# Shaping a nanobody against a FimD/PapC C-terminal domain

The target is a bacterial FimD/PapC C-terminal domain-containing protein: TVDMKNLVGRTIILIVRDVSGEFLPIGAQIIDDKNTSQSIIGQGGMAFVRGWDPEQQHLYVEWDKNKCLIKTNSAKQYAQDMPAGKIVQMEVSCIPQ

The starting binder is a 122-residue nanobody: QVQLVESGGGLVQAGGSLRLSCAASGSDFSINAMGWYRQAPGKQRELVAVIDDEGATLYADSVEGRSTISSDNAKNTVYLQLSSLKPEDTAVYYCNAEVRPPGRRYPVGAYWGQGTQVTVSS

The predicted pose of the binder on its target:
């Protein structure tokens, strides 16, 4: 049995913008601290990720020779406090590394 | 490739109901999530409802309590039941699917349908 942790857990929809407020390129990869791909940026900066807890792991966006860190502004970790059975949508910024 | 076909739009009186359907077809793939977005003239496209492969949902505040999203995973089809329709629900409704091709650990993209018009008359 294959353990696909990035496909287990609560679905989170990220709307990802760079520091200028622009959406990141379609096809840019979202990776975690272990360089494991978790998702891909689609139209409108939208990406689906599973089980992300910003206090336990960082997510980055990579494309071409660029990399940025996905940062939740002052947002609390209310996704973990939401009732079971709910998807969370979050607008986030990606800070150049 | 994945193709999304919406149906169920049309003209309806305020207070009425509609059921939108969206079927995904194409080469081997699995659906991670499907959903509905809408765009009224001159406005940005907005989320209406999304359901993932485990049945978790998200509804926009504007339709919560009067909409239900459901899926038939065997048919790769998602349904949106809208009730108590208001003129402000008038928009083109777009189906969206986030898919994962066989052998991949993560989704490779979101696909969109061409849209179906919903018009609510007062």

The site spans target strands carrying T11, I13, S39, I40, M46, F48 and R50, and loops carrying S37 and G85 to I87. Numbering runs sequentially along each chain, not by an antibody scheme.

All structures and effects on binding here are computed predictions, not measurements. Each mutant is compared with the parent sequence, the best design up to that point.

## 1. What does T57->D + L58->V do?

Predicted binding is unchanged, and the parent sequence stays. In CDR2, D57 keeps threonine's backbone hydrogen bonds to target G85 and I87 and adds a salt bridge to target K86, while V58 rests on target I87 as leucine did. The new charge pair brings no evident net gain.

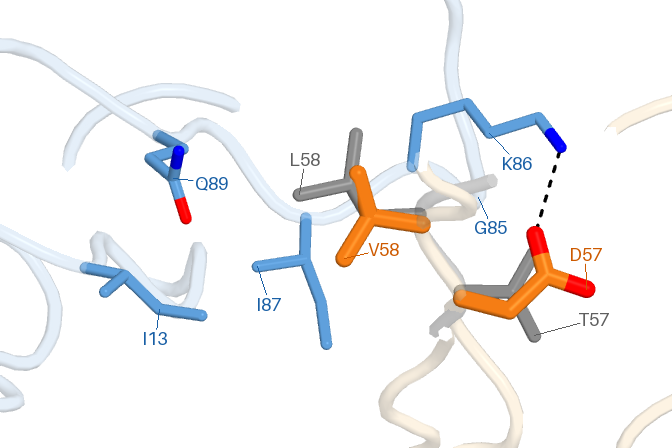
T57->D + L58->V near target G85, K86 and I87, with old side chains gray, new ones orange and target residues blue. The close-ups each come from a single predicted structure, whose polar contacts are dashed; the text counts only contacts that most of the models share.

## 2. How does N32->Q + L58->A fare?

It comes out level in the prediction and is not kept. CDR1 position 32 only grazes the target either way. A58 still meets target I87 and also Q89. Binder W112 gains target Q43, while binder V50 and R100 lose target I87 and L7, perhaps an even trade.

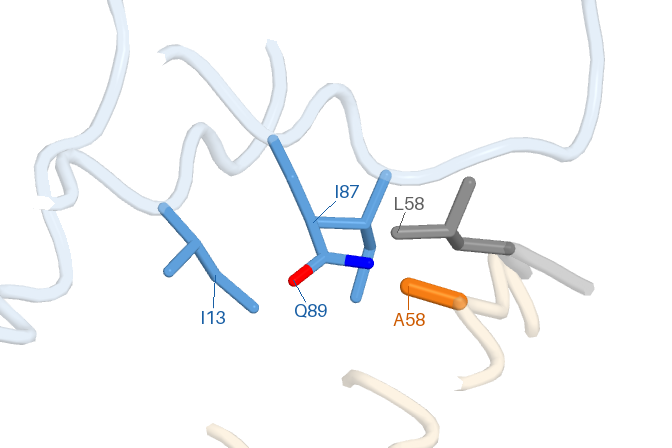
L58->A beside target I13, I87 and Q89.

## 3. What comes of N32->D + E98->L?

The mutant falls far behind, with no reliable binding mode predicted. Binder N32 brushed target L7 and R50, and E98 in CDR3 lay against target F48. Leucine would seem to suit an aromatic neighbor, so the old contacts do not explain this.

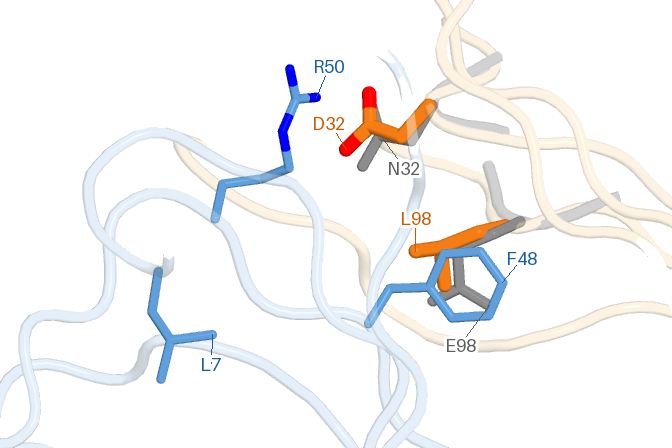
N32->D + E98->L with target L7, F48 and R50.

## 4. What is the effect of D52->A + R104->Y?

Predicted binding is greatly reduced, and the nanobody's placement becomes uncertain. In CDR2, D52 hydrogen-bonded to target T11 and nestled against target I87, whereas R104 in CDR3 had no stable contact. Alanine's side chain cannot make that bond, which makes it the likelier cause.

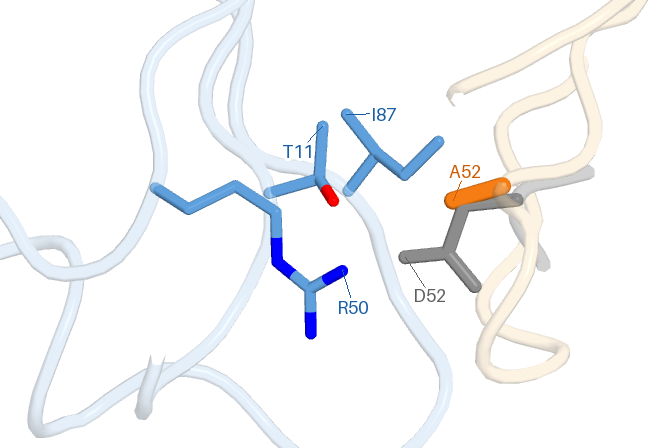
D52->A near target T11, R50 and I87.

## 5. How about D52->Y + P107->R?

This is expected to hurt badly, and no convincing complex emerges. Tyrosine may be too bulky for aspartate's place by target T11 and I87. Binder P107 only skimmed target Q38 and I40, but replacing proline could also loosen CDR3.

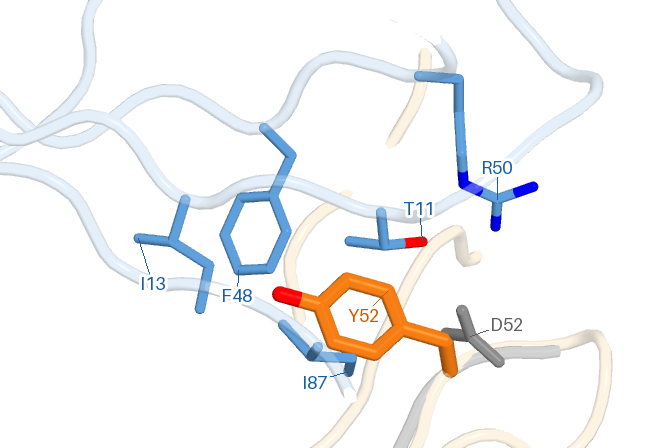
D52->Y overlaid on the parent's pose, among target T11, I13, F48, R50 and I87.

## 6. Where does D52->E + D53->E land?

It lands far behind in the prediction. Binder E52 keeps the hydrogen bond to target T11, and both glutamates form salt bridges with target R50, as D53 did. Binder R100 loses target L7, but the contacts hardly explain so large a drop. The longer side chains may simply fit less well.

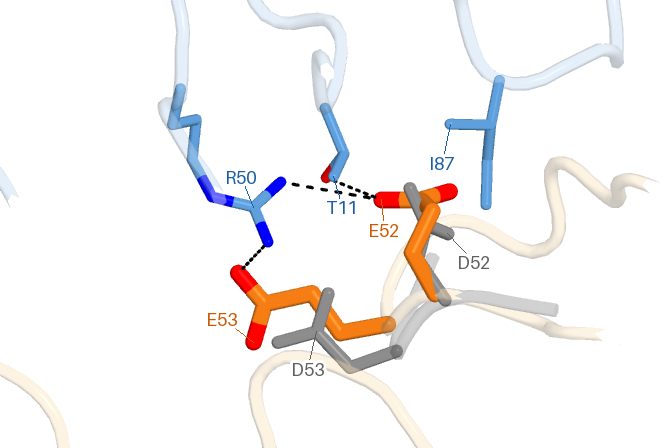
D52->E + D53->E facing target T11, R50 and I87.

## 7. What happens with L58->D + Y106->T?

Predicted binding is reduced. Binder D58 forms a salt bridge with target K86, but puts a charge against the nonpolar target I87. In CDR3, T106 touches target I40, giving up tyrosine's contacts with target S37 and Q38. Either change could be responsible.

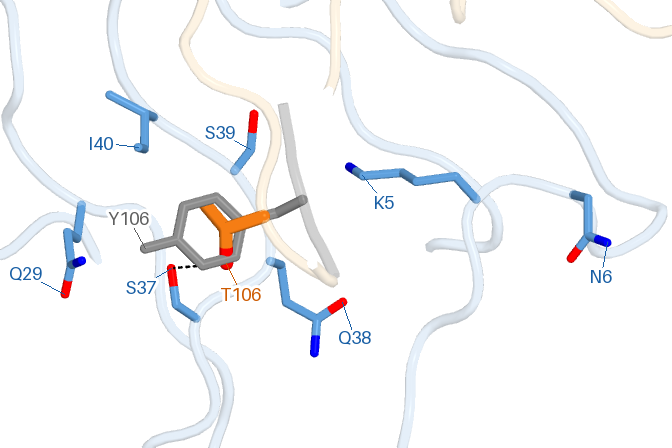
Y106->T near target S37, Q38, S39 and I40.

## 8. What does V50->R + L58->Y bring?

The prediction puts it far behind and cannot settle on a pose. Binder V50 sat against target I13 and I87, with L58 also on I87. A long, charged arginine probably suits this hydrophobic patch poorly, though tyrosine may contribute.

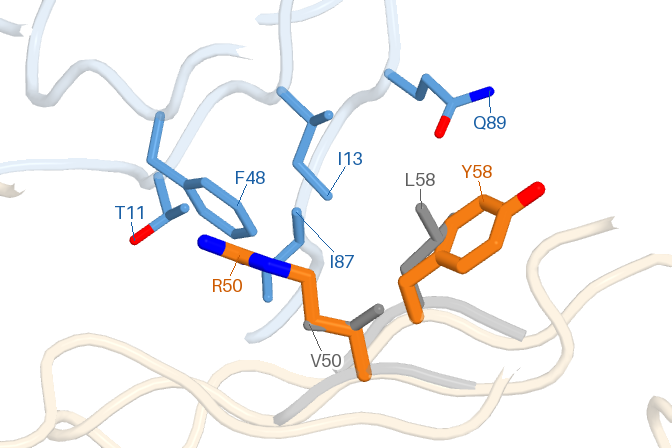
V50->R + L58->Y overlaid on the parent's pose, near target I13, F48 and I87.

## 9. How does D52->K + E98->S compare?

Predicted binding drops sharply, leaving no dependable complex. Lysine replaces the hydrogen-bond partner of target T11 and would bring positive charge near target R50. Serine offers target F48 less surface than glutamate did. The two effects cannot be separated.

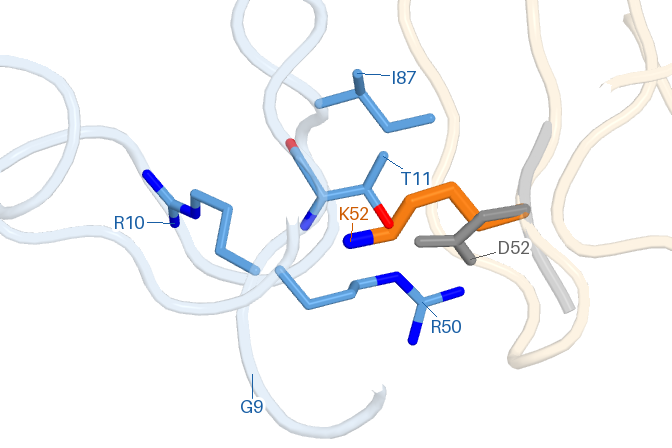
D52->K overlaid on the parent's pose, near target T11, R50 and I87.

## 10. What follows from V50->T + A56->K?

The pair is expected to hurt greatly, and the pose is uncertain. Threonine would put a hydroxyl against target I13 and I87. In CDR2, A56 lay close against target G85, where lysine could crowd the loop or repel target K86.

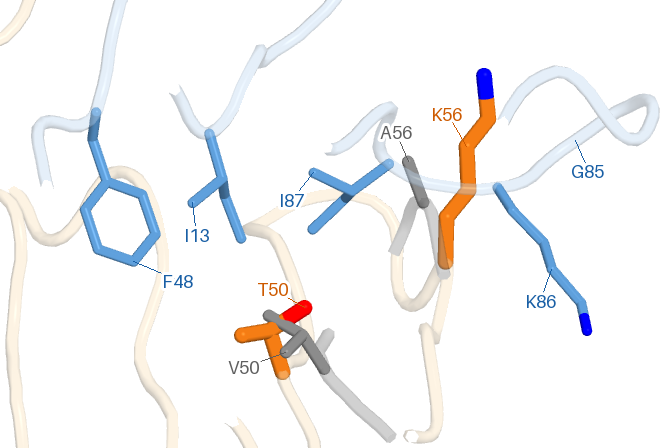
V50->T + A56->K with target I13, G85, K86 and I87.

## 11. And A56->R + R100->A?

It comes out far behind, without a trustworthy predicted arrangement. A large positive residue again replaces the alanine beside target G85, suggesting a clash of size or charge. However, alanine at CDR3 position 100 also removes the arginine that touched target L7.

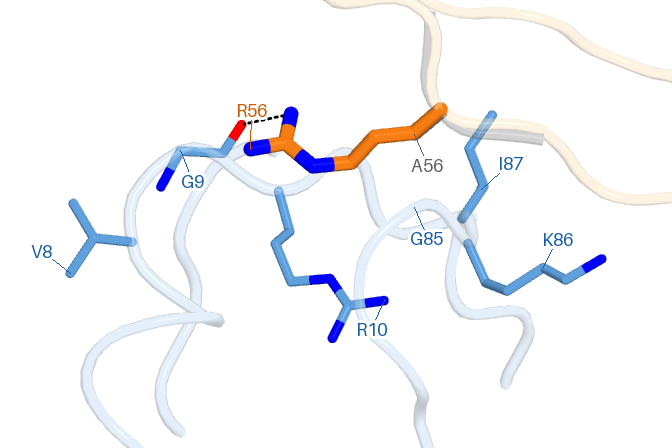
A56->R beside target G85, K86 and I87.

## 12. What does R104->V + V108->I do to the interface?

Predicted binding is improved, and this mutant becomes the parent sequence. Where R104 had no lasting contact, binder V104 makes a backbone hydrogen bond with target N6. Binder I108 grazes target I40 as valine did, and binder P107 gains target S39. CDR3 may be seated better, though neither change is tested alone.

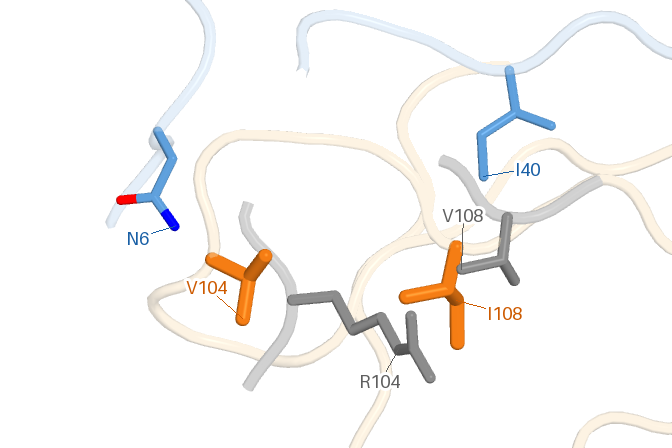
R104->V + V108->I with target N6 and I40.

## 13. How does D52->I + E98->N turn out?

Predicted binding is much reduced, with no clear docking position. Isoleucine's side chain cannot hydrogen-bond to target T11, and asparagine alters the contact with target F48. Alongside the earlier mutants, this suggests position 52 needs aspartate's particular size and charge.

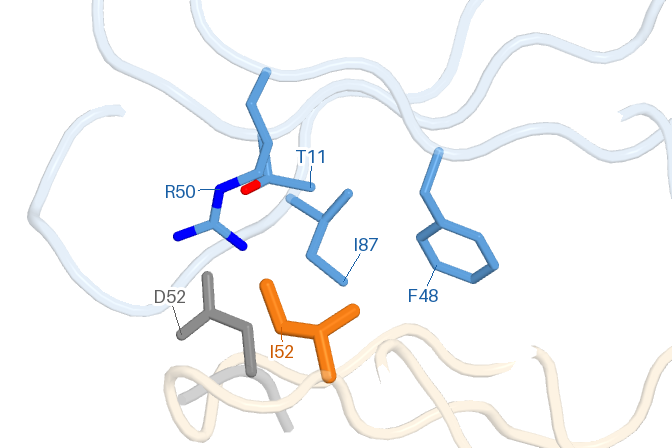
D52->I among target T11, F48, R50 and I87.

## 14. What is the result of L58->Q + R105->Y?

The mutant comes out behind in the prediction. Binder Q58 still meets target I87, but with a more polar side chain. In CDR3, R105 rested on target N6, while tyrosine only skims target K5, L7, S37 and their neighbors. Either could loosen the fit.

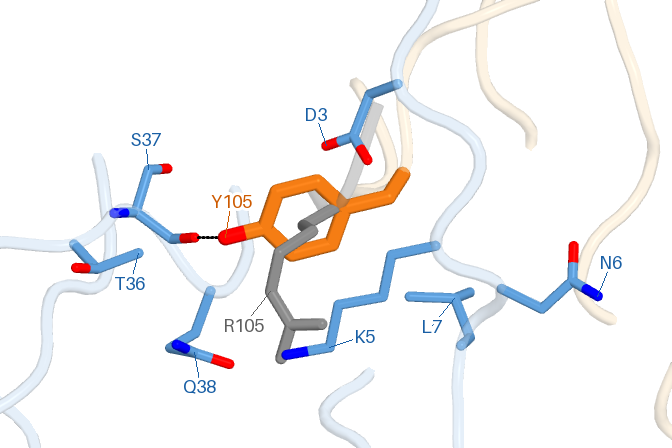
R105->Y near target K5, N6, L7 and S37.

## 15. What about N32->L + Y106->R?

It comes out ahead in the prediction and is carried forward. Binder position 32 moves from target L7 to F48, a natural partner for leucine. Binder R106 largely gives up tyrosine's hold on target S37 and Q38, but binder P107 takes over those contacts and R105 gains target T36. Both shifts may contribute.

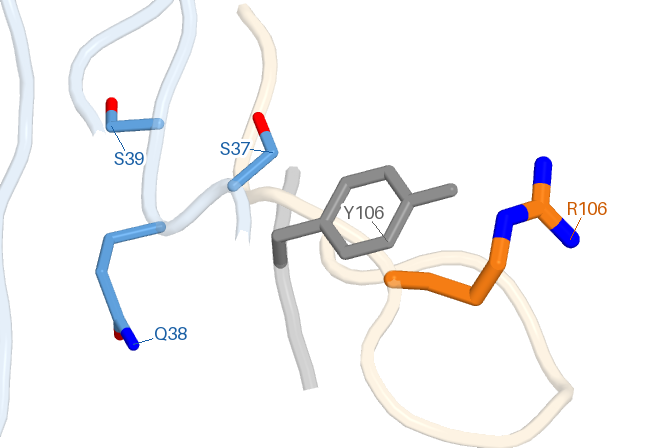
Y106->R beside target S37, Q38 and S39.

## 16. How does A33->V + L58->F + E98->V perform?

Together these are expected to help, giving a new parent sequence. Binder V33 and V98 stay on target F48, one adding nonpolar bulk and the other removing a charge. Binder F58 reaches target I13 as well as I87 and Q89. Binder D52 and E54 gain salt bridges to target R50, and L47 replaces Y37 against target M46. Better hydrophobic packing is a plausible reason, but no single change can be credited.

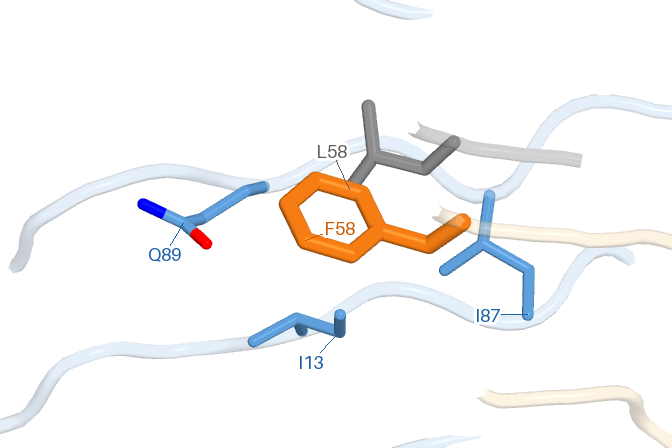
L58->F against target I13, I87 and Q89.

## 17. What does E54->Q + P107->S + I108->V yield?

Predicted binding is about the same, so the parent sequence stays. Binder positions 52 and 54 lose their salt bridges to target R50. Binder S107 meets target Q29 more lightly than proline, and V108 lacks isoleucine's backbone hydrogen bond with target S37. New bonds from binder R105 and R106 to target S37, N35 and E62 may compensate.

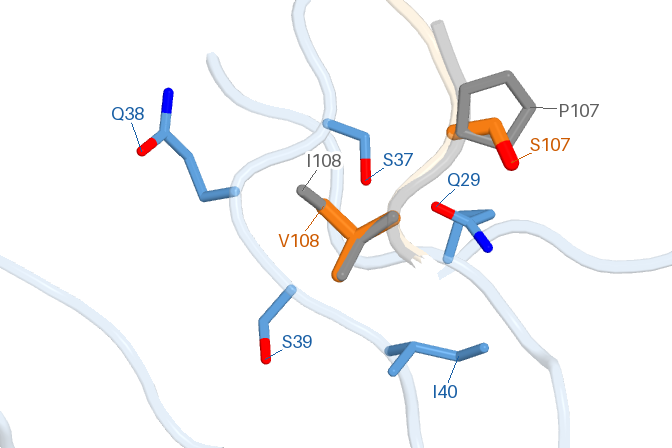
P107->S + I108->V along target Q29, S37, S39 and I40.

## Which design is best overall?

Mutant 16 is far ahead of the start in the prediction, with a confidently modelled interface. It carries N32->L + A33->V + L58->F + E98->V + R104->V + Y106->R + V108->I.

Its sequence is: QVQLVESGGGLVQAGGSLRLSCAASGSDFSILVMGWYRQAPGKQRELVAVIDDEGATFYADSVEGRSTISSDNAKNTVYLQLSSLKPEDTAVYYCNAVVRPPGVRRPIGAYWGQGTQVTVSS

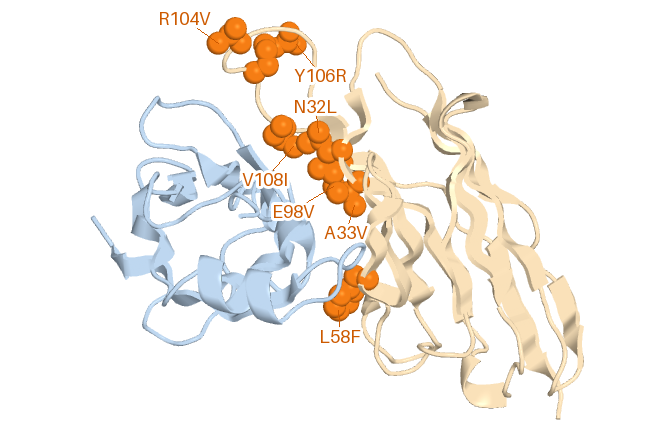
The final complex, with the target pale blue, the binder pale orange and side chains that differ from the start as orange spheres.

## What does this target want from a binder?

The predictions favor a closely fitted CDR2: short acids at binder 52 and 53 facing target T11 and R50, a small residue at 56, and the backbone of 57 paired with target G85 and I87.

They also favor nonpolar cover, with valines at binder 33, 50 and 98 around target F48, and phenylalanine at 58 on target I13, I87 and Q89. CDR3 appears more adaptable. In the best design, binder R100, R105 and I108 hydrogen-bond along target K34 to S37, and I108 also lies against target S39 and I40.

The predictions argue against replacing binder D52, even with glutamate, and against large positive residues at 56 or polar ones at 50. Extra salt bridges to target K86 show no benefit. Because every mutant combines changes, these preferences for single positions remain inferences.